# Designing a minibinder for a CopG family transcriptional regulator

This site on a CopG family transcriptional regulator poses a mixed chemical problem. A helix presents small residues among polar side chains, while the adjoining strand offers arginines and exposed backbone groups. A binder must fit closely against both and replace the hydrogen bonds that buried polar groups would otherwise make with water.

Target sequence: MEKLRITGILIKDRIKEAGRTQKVLSEYGHIIRSRMGYHEVSEEICSRVGTIVLTLGGKIEEQDKMMQELQNIGGIEVKEMVFEL

Starting minibinder, 85 residues: MKLIEALLSILASNRSLEVTVRMPREEAKKFVKELKKAAKERGLEITSTDVFKGKDNTTVILYFKPPSYIALTIYDNDTVIISVQ

Predicted starting complex, target first:
């Protein structure tokens, strides 16, 4: 029985951290069931603050490792919800 | 090339999109070249490029005049994840 993990990532500067963030997402693509990005856009500003929402599956051990790698990226805050299936 | 036009339209509007497509590596390389060409034809200037090589993927990030980018993760299993942020 697997756990369903929904992970929220707040990136203080989504352009500056794009490489480090995307590299982790690419490495763990096999456990990512969905991913969605967002950043605020207004008439005068396209925000550098961004968020990414992930739904993770696969082995808990790999999910935990991915979370640790994300948390090691500076300027990123990670939060999650875990459901039992 | 309807996918490229959609990606560039989302990019030009400073919005986000993620899509997963089935695309062999050789076709994905041509797709990146065509995407760059189409961006130039639309006046969307690529300011820098990152390339990361992973165990089973190559990730290309095309940065456009801040604050936007297109990331393409090209997997060995004929999967490409394209993210416009």
């Amino acid at each position: 029985m697997e756990k369903l993990r929904i992970t929220g990532i707040l990136i203080k500067d989504r352009i500056k951290e794009a490489g480090r963030t995307q590299k982790v997402l690419s490495e763990y693509g096999h456990i990512i069931r969905s991913r969605m990005g967002y950043h605020e856009v207004s008439e005068e500003i396209c925000s550098r603050v961004g968020t990414i929402v992930l739904t993770l599956g696969g082995k808990i051990e790999e999910q935990d490792k991915m979370m640790q790698e994300l948390q090691n990226i500076g300027g990123i805050e990670v939060k999650e919800m875990v459901f039992e299936l | 090339m309807k996918l490229i036009e959609a990606l560039l339209s989302i990019l030009a509007s400073n919005r986000s999109l993620e899509v997963t497509v089935r695309m062999p590596r050789e076709e994905a390389k041509k797709f990146v070249k065509e995407l760059k060409k189409a961006a130039k034809e639309r006046g969307l200037e690529i300011t820098s490029t990152d390339v990361f090589k992973g165990k089973d993927n190559t990730t290309v990030i095309l940065y456009f005049k801040p604050p936007s980018y297109i990331a393409l993760t090209i997997y060995d299993n004929d999967t490409v994840i394209i993210s416009v942020q």

The structures and binding effects described here are computed, not measured. Each step makes substitutions in the binder and is compared with the reference, the best design so far.

## The helix face and flanking loops

Step 1 combines Thr59Met with Pro67Val and is predicted to weaken binding. In the reference, binder Thr59 hydrogen-bonds to target Ser26, while binder Pro67 rests on target Ile15 and bonds through its backbone to target Arg14. The variant has no reliable modelled pose, and neither substitution can be singled out. The starting design remains the reference.

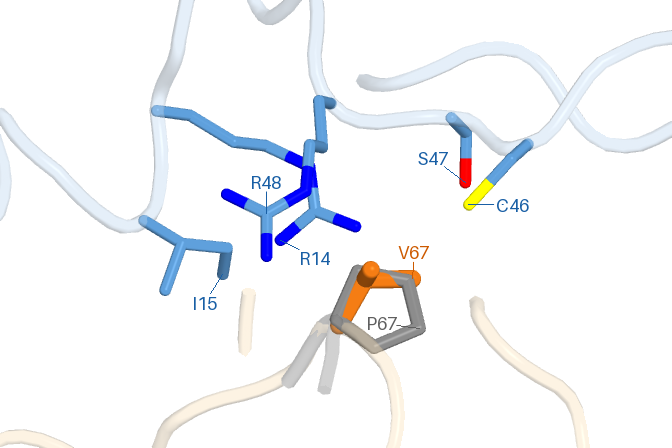
Pro67Val near target Arg14, Ile15 and Arg48, with the old side chain gray, the new one orange and target residues blue. Here and below, any dashes link polar atoms that lie close in one sampled model; a bond that most other predictions lack is treated as absent in the text.

Tyr69Glu, in step 2, is predicted to diminish binding sharply. The tyrosine lies against target Ala18 and Gln22 and hydrogen-bonds to the latter. The variant cannot be placed with confidence, but glutamate plausibly fails to replace the ring's broad surface and brings a charge that is costly to bury.

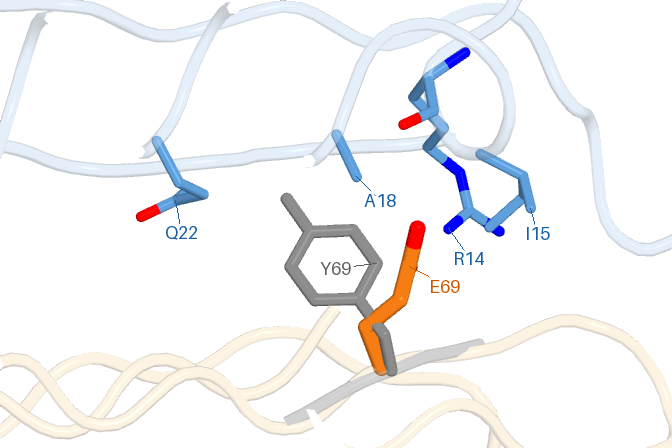
Tyr69Glu, with the variant laid onto the earlier design's pose, beside target Arg14, Ile15, Ala18 and Gln22.

In step 3, Ser16Ile and Ile61Val together are predicted to weaken binding. The first removes a hydroxyl that bonds to target His39, and the second shortens a side chain that touches target Gln22. Either loss could matter, and no dependable pose emerges to distinguish them.

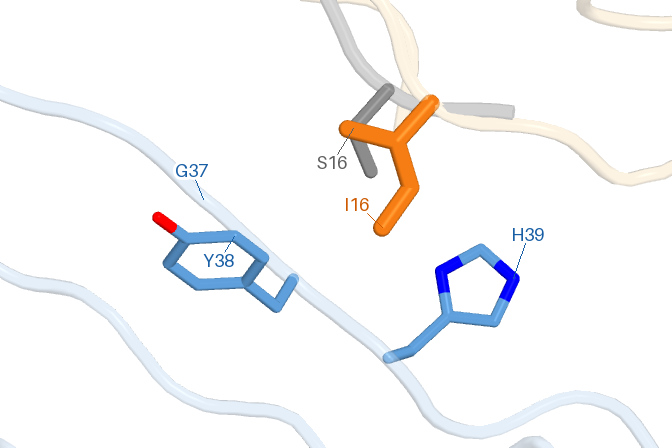
Ser16Ile beside target Gly37, Tyr38 and His39.

Step 4 pairs Phe52Met with Tyr75Met, which is predicted to diminish binding. Binder Phe52 covers target Gly19, and binder Tyr75 hydrogen-bonds to the backbone of target Ser26. Methionine offers neither a flat ring nor a hydroxyl, a possible explanation, although the variant's placement is uncertain.

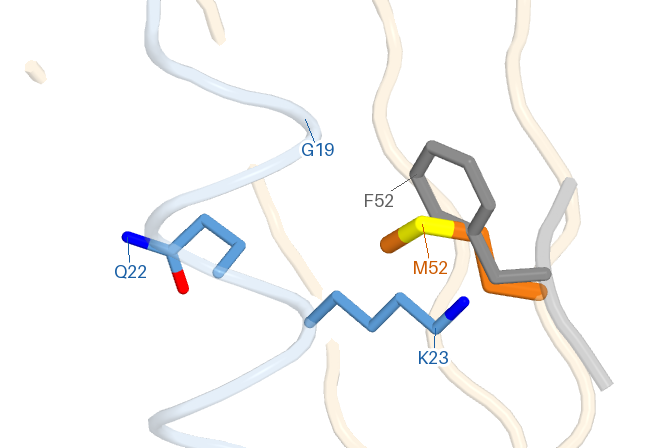
Phe52Met near target Gly19, Gln22 and Lys23.

With Arg15Lys and Pro67Gln, step 5 is predicted to leave binding essentially unchanged. The lysine, like the arginine, only grazes target His39 and Val41. The glutamine preserves proline's contacts and adds hydrogen bonds to target Arg48 and the backbone of target Cys46, while binder Asn14 loses its packing against target Val41. The new bonds may do little more than repay the cost of displacing water. Neither substitution is kept.

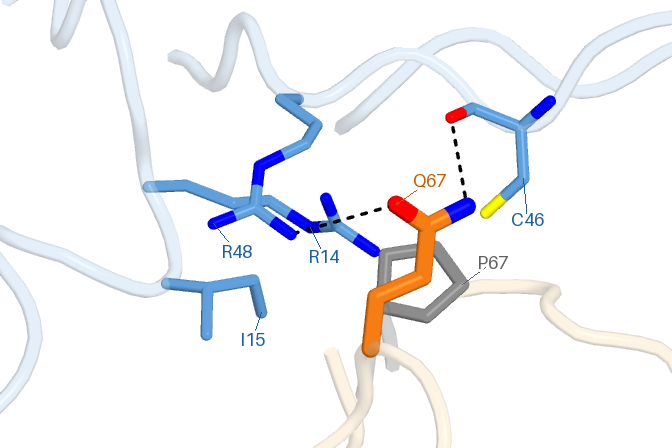
Pro67Gln among target Arg14, Ile15, Cys46 and Arg48.

## The strand around target Arg35

Step 6 introduces Glu18Arg and is predicted to weaken binding greatly. The reference glutamate lies against target Arg35 and forms a salt bridge with it. No trustworthy pose results for the variant, but repulsion between two arginines is a reasonable inference.

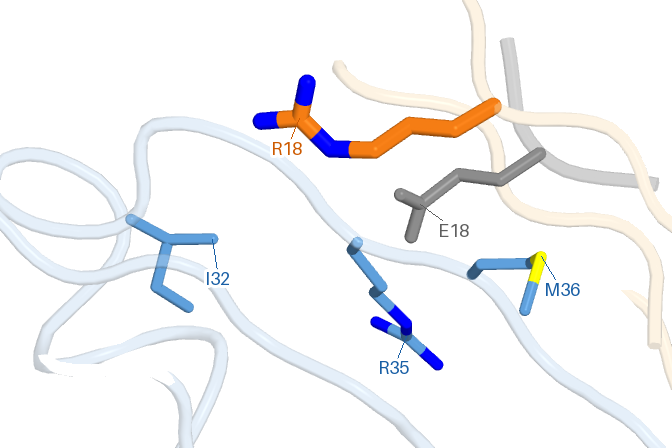
Glu18Arg beside target Ile32, Arg35 and Met36.

Glu18Asp and Ser68His, combined in step 7, are predicted to diminish binding severely. Aspartate retains the charge that pairs with target Arg35, on a shorter side chain. Histidine adds bulk where serine only brushes target Arg14 and Ile15. With two changes and no reliable structure, the cause remains open.

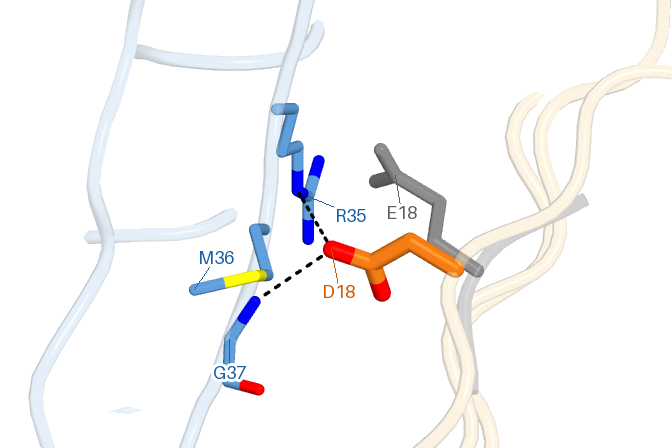
Glu18Asp near target Arg35, Met36 and Gly37.

## The binder sheet over the helix

In step 8, Ala71Val is predicted to strengthen binding. Both side chains contact target Gln22, and valine's extra methyl groups probably fill the space better. Its branched shape also suits a strand. Elsewhere, binder Phe52 gains contact with target Gln22, and binder Lys55 forms a salt bridge with target Glu62. This design becomes the reference.

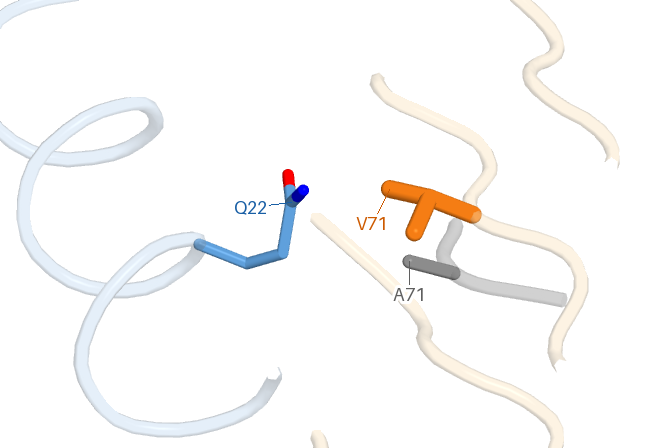
Ala71Val against target Gln22.

Step 9, Tyr63Arg with Asn77Lys, is predicted to weaken binding substantially. Binder Tyr63 covers target Ala18 and bonds to the backbone of target Gly19, whereas binder Asn77 has no consistent partner on the target. Losing the tyrosine is thus the likelier cause, though it is not tested alone and the variant's pose is unresolved.

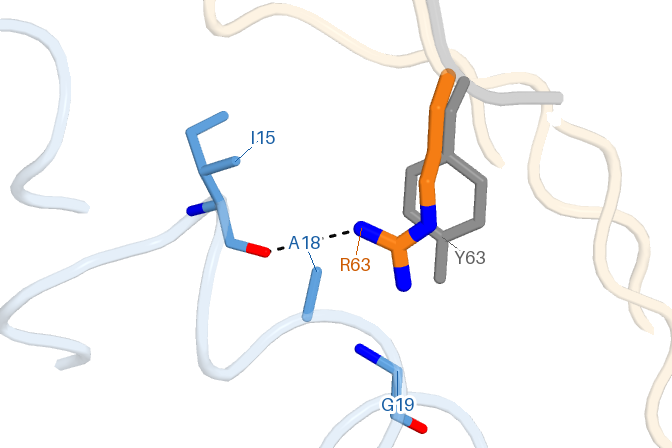
Tyr63Arg near target Ile15, Ala18 and Gly19.

## Around target Arg14 and His39

Gln85Asn is predicted to diminish binding in step 10. The glutamine bonds through its backbone to target Arg14, lies against target Gly37, and hydrogen-bonds to that glycine's backbone and to target His39. Asparagine, one methylene shorter, only skims target Arg14 and His39, suggesting that reach matters. Bonds gained elsewhere are accompanied by losses at binder Asn14 and Tyr63. The glutamine stays.

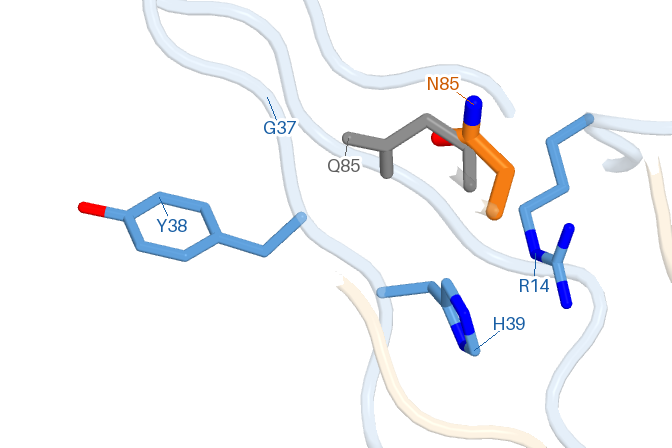
Gln85Asn with target Arg14, Gly37, Tyr38 and His39.

Step 11 makes the substitution Ser68Ile, which is predicted to weaken binding. Serine hardly reaches target Ile15, while isoleucine settles against target His39. Binder Asn14 gains a hydrogen bond to that histidine but loses contact with target Cys46, and binder Gln85 loses its own bond to the histidine. The added bulk may disturb this polar network, and the reference stands.

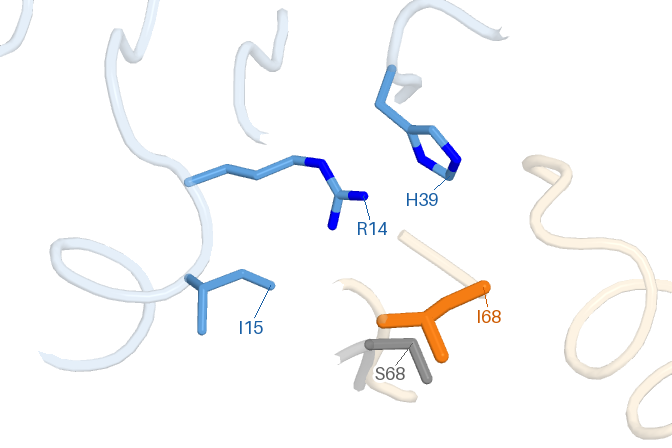
Ser68Ile near target Arg14, Ile15 and His39.

## From target Ser26 across to the strand

Together, Thr59Asp and Thr73Met in step 12 are predicted to boost binding greatly. The aspartate keeps threonine's hydrogen bond to target Ser26 and adds packing against it, and binder Phe52 now meets that serine too. Where binder Thr73 only grazes target Arg35, methionine also lightly touches target Gln22, Leu25, Ser26, Gly29 and Ile32, perhaps filling space between helix and strand. The salt bridges from binder Glu18 and Lys55 disappear, as does a backbone bond from binder Gly54. Both substitutions enter the reference, their separate contributions unknown.

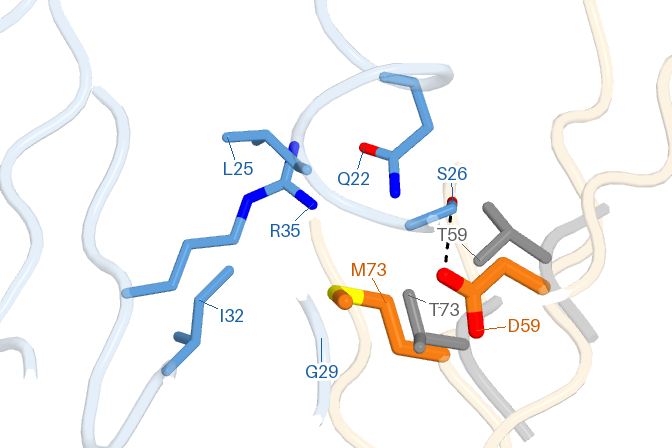
Thr73Met and Thr59Asp with target Gln22, Leu25, Ser26, Gly29, Ile32 and Arg35.

Step 13 combines Ser16Ala and Met73Ile and is predicted to diminish binding sharply. Alanine, like serine, makes only marginal contact with target Gly37 through His39. Isoleucine trades methionine's scattered light contacts for packing against target Arg35. Binder Pro66 and Pro67 gain contacts, while binder Arg15, Tyr69 and Gln85 lose some. Methionine's flexible reach may matter, but these shifts do not clearly explain so large an effect.

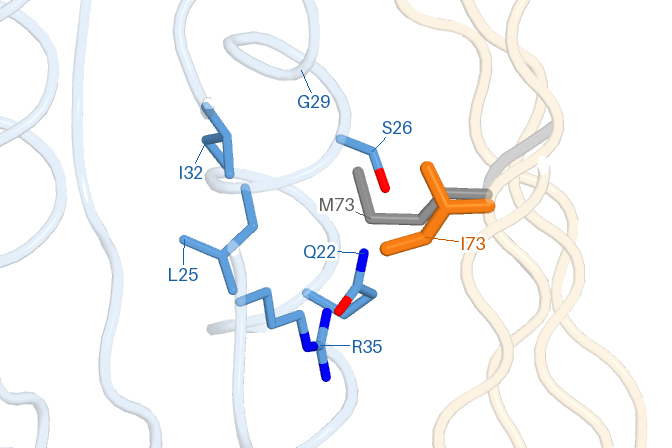
Met73Ile with target Gln22, Leu25, Ser26, Gly29, Ile32 and Arg35.

In step 14, Arg15Phe with Asp59Asn is predicted to weaken binding markedly. In the reference, binder Arg15 leans on target Val41 and binder Asp59 bonds to target Ser26. Neutral asparagine may accept that bond less well, or phenylalanine may suit the loop poorly. The variant yields no convincing pose to support either idea.

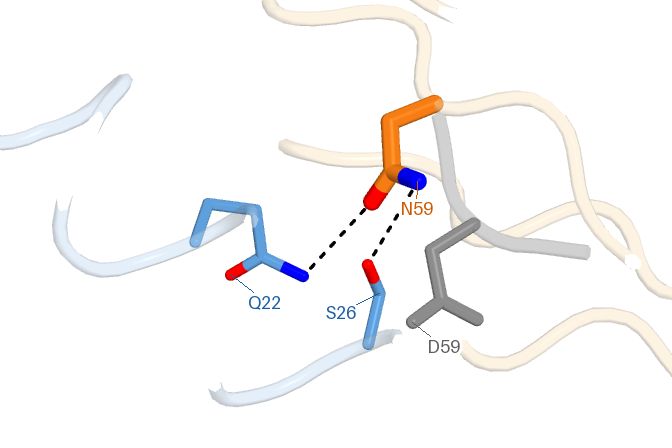
Asp59Asn beside target Gln22 and Ser26.

Tyr75Met, alone in step 15, is predicted to diminish binding. The tyrosine now rests on target Gly29 and hydrogen-bonds to its backbone, whereas methionine scarcely reaches it. Binder Val71 and Ser83 gain contact with target Arg35, and binder Gln85 loses its bond to target His39. The ring and hydroxyl appear useful, consistent with step 4, and are retained.

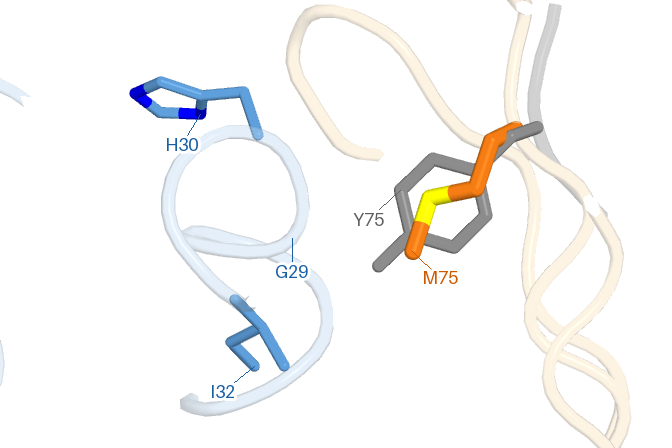
Tyr75Met near target Gly29, His30 and Ile32.

Step 16 joins Glu18Asn with Ile81Met and is predicted to strengthen binding. Asparagine gives up glutamate's contact with target Arg35 but still touches target Met36 and bonds to the backbone of target Gly37. Methionine reaches target Arg33 and Ser34, where isoleucine has no stable contact. Binder Ser16 gains packing against target Tyr38 and hydrogen bonds to target His39, while binder Gln85 loses its bond to that histidine. With the salt bridge already absent, the glutamate's charge may be dispensable, though neither substitution can take sole credit. Both are kept.

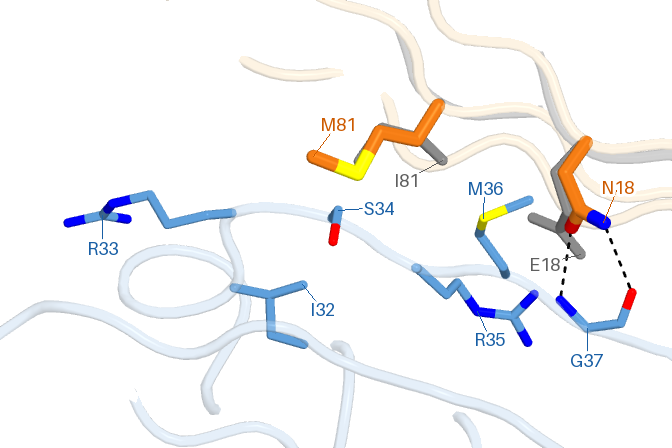
Glu18Asn and Ile81Met along target Ile32 through Gly37.

## The whole interface

The best design carries Glu18Asn, Thr59Asp, Ala71Val, Thr73Met and Ile81Met. Together these are predicted to boost binding greatly over the start, and the interface is modelled with confidence.

Final sequence: MKLIEALLSILASNRSLNVTVRMPREEAKKFVKELKKAAKERGLEITSTDVFKGKDNTDVILYFKPPSYIVLMIYDNDTVMISVQ

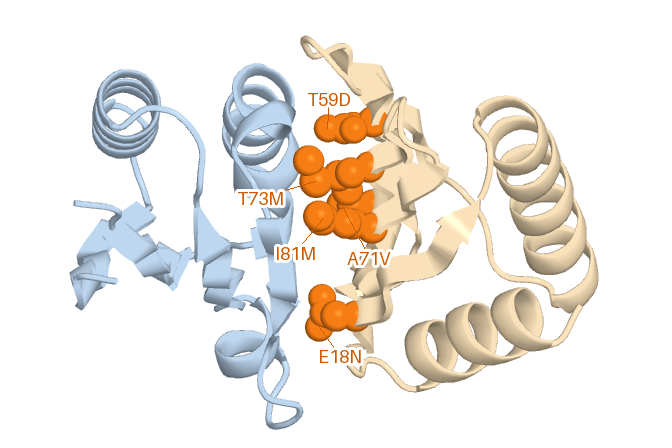
The final complex, with the target pale blue, the binder pale orange and side chains that differ from the start as orange spheres.

Along the target helix, the predictions favor aromatic cover with well-placed hydroxyls. Single substitutions support binder Tyr69 over target Ala18, binder Tyr75 at target Gly29, and the compact, branched binder Val71 against target Gln22. The case for binder Phe52, Ile61 and Tyr63 rests on contacts and paired changes.

Toward the strand, they favor two binder pairs. Asp59 accepts a hydrogen bond from target Ser26 alongside the flexible binder Met73, and binder Asn18 bonds to the target backbone while binder Met81 reaches target Arg33 and Ser34. Near target His39, they favor the binder's long, polar Gln85, its small Ser68 and, less certainly, its Ser16.

The predictions disfavor a positive charge facing target Arg35, charged replacements for the helix-facing tyrosines, bulk at binder position 68 and shortening at binder position 85. Extra hydrogen bonds or packing contacts do not by themselves improve predicted binding, so each should be weighed against what neighboring residues lose.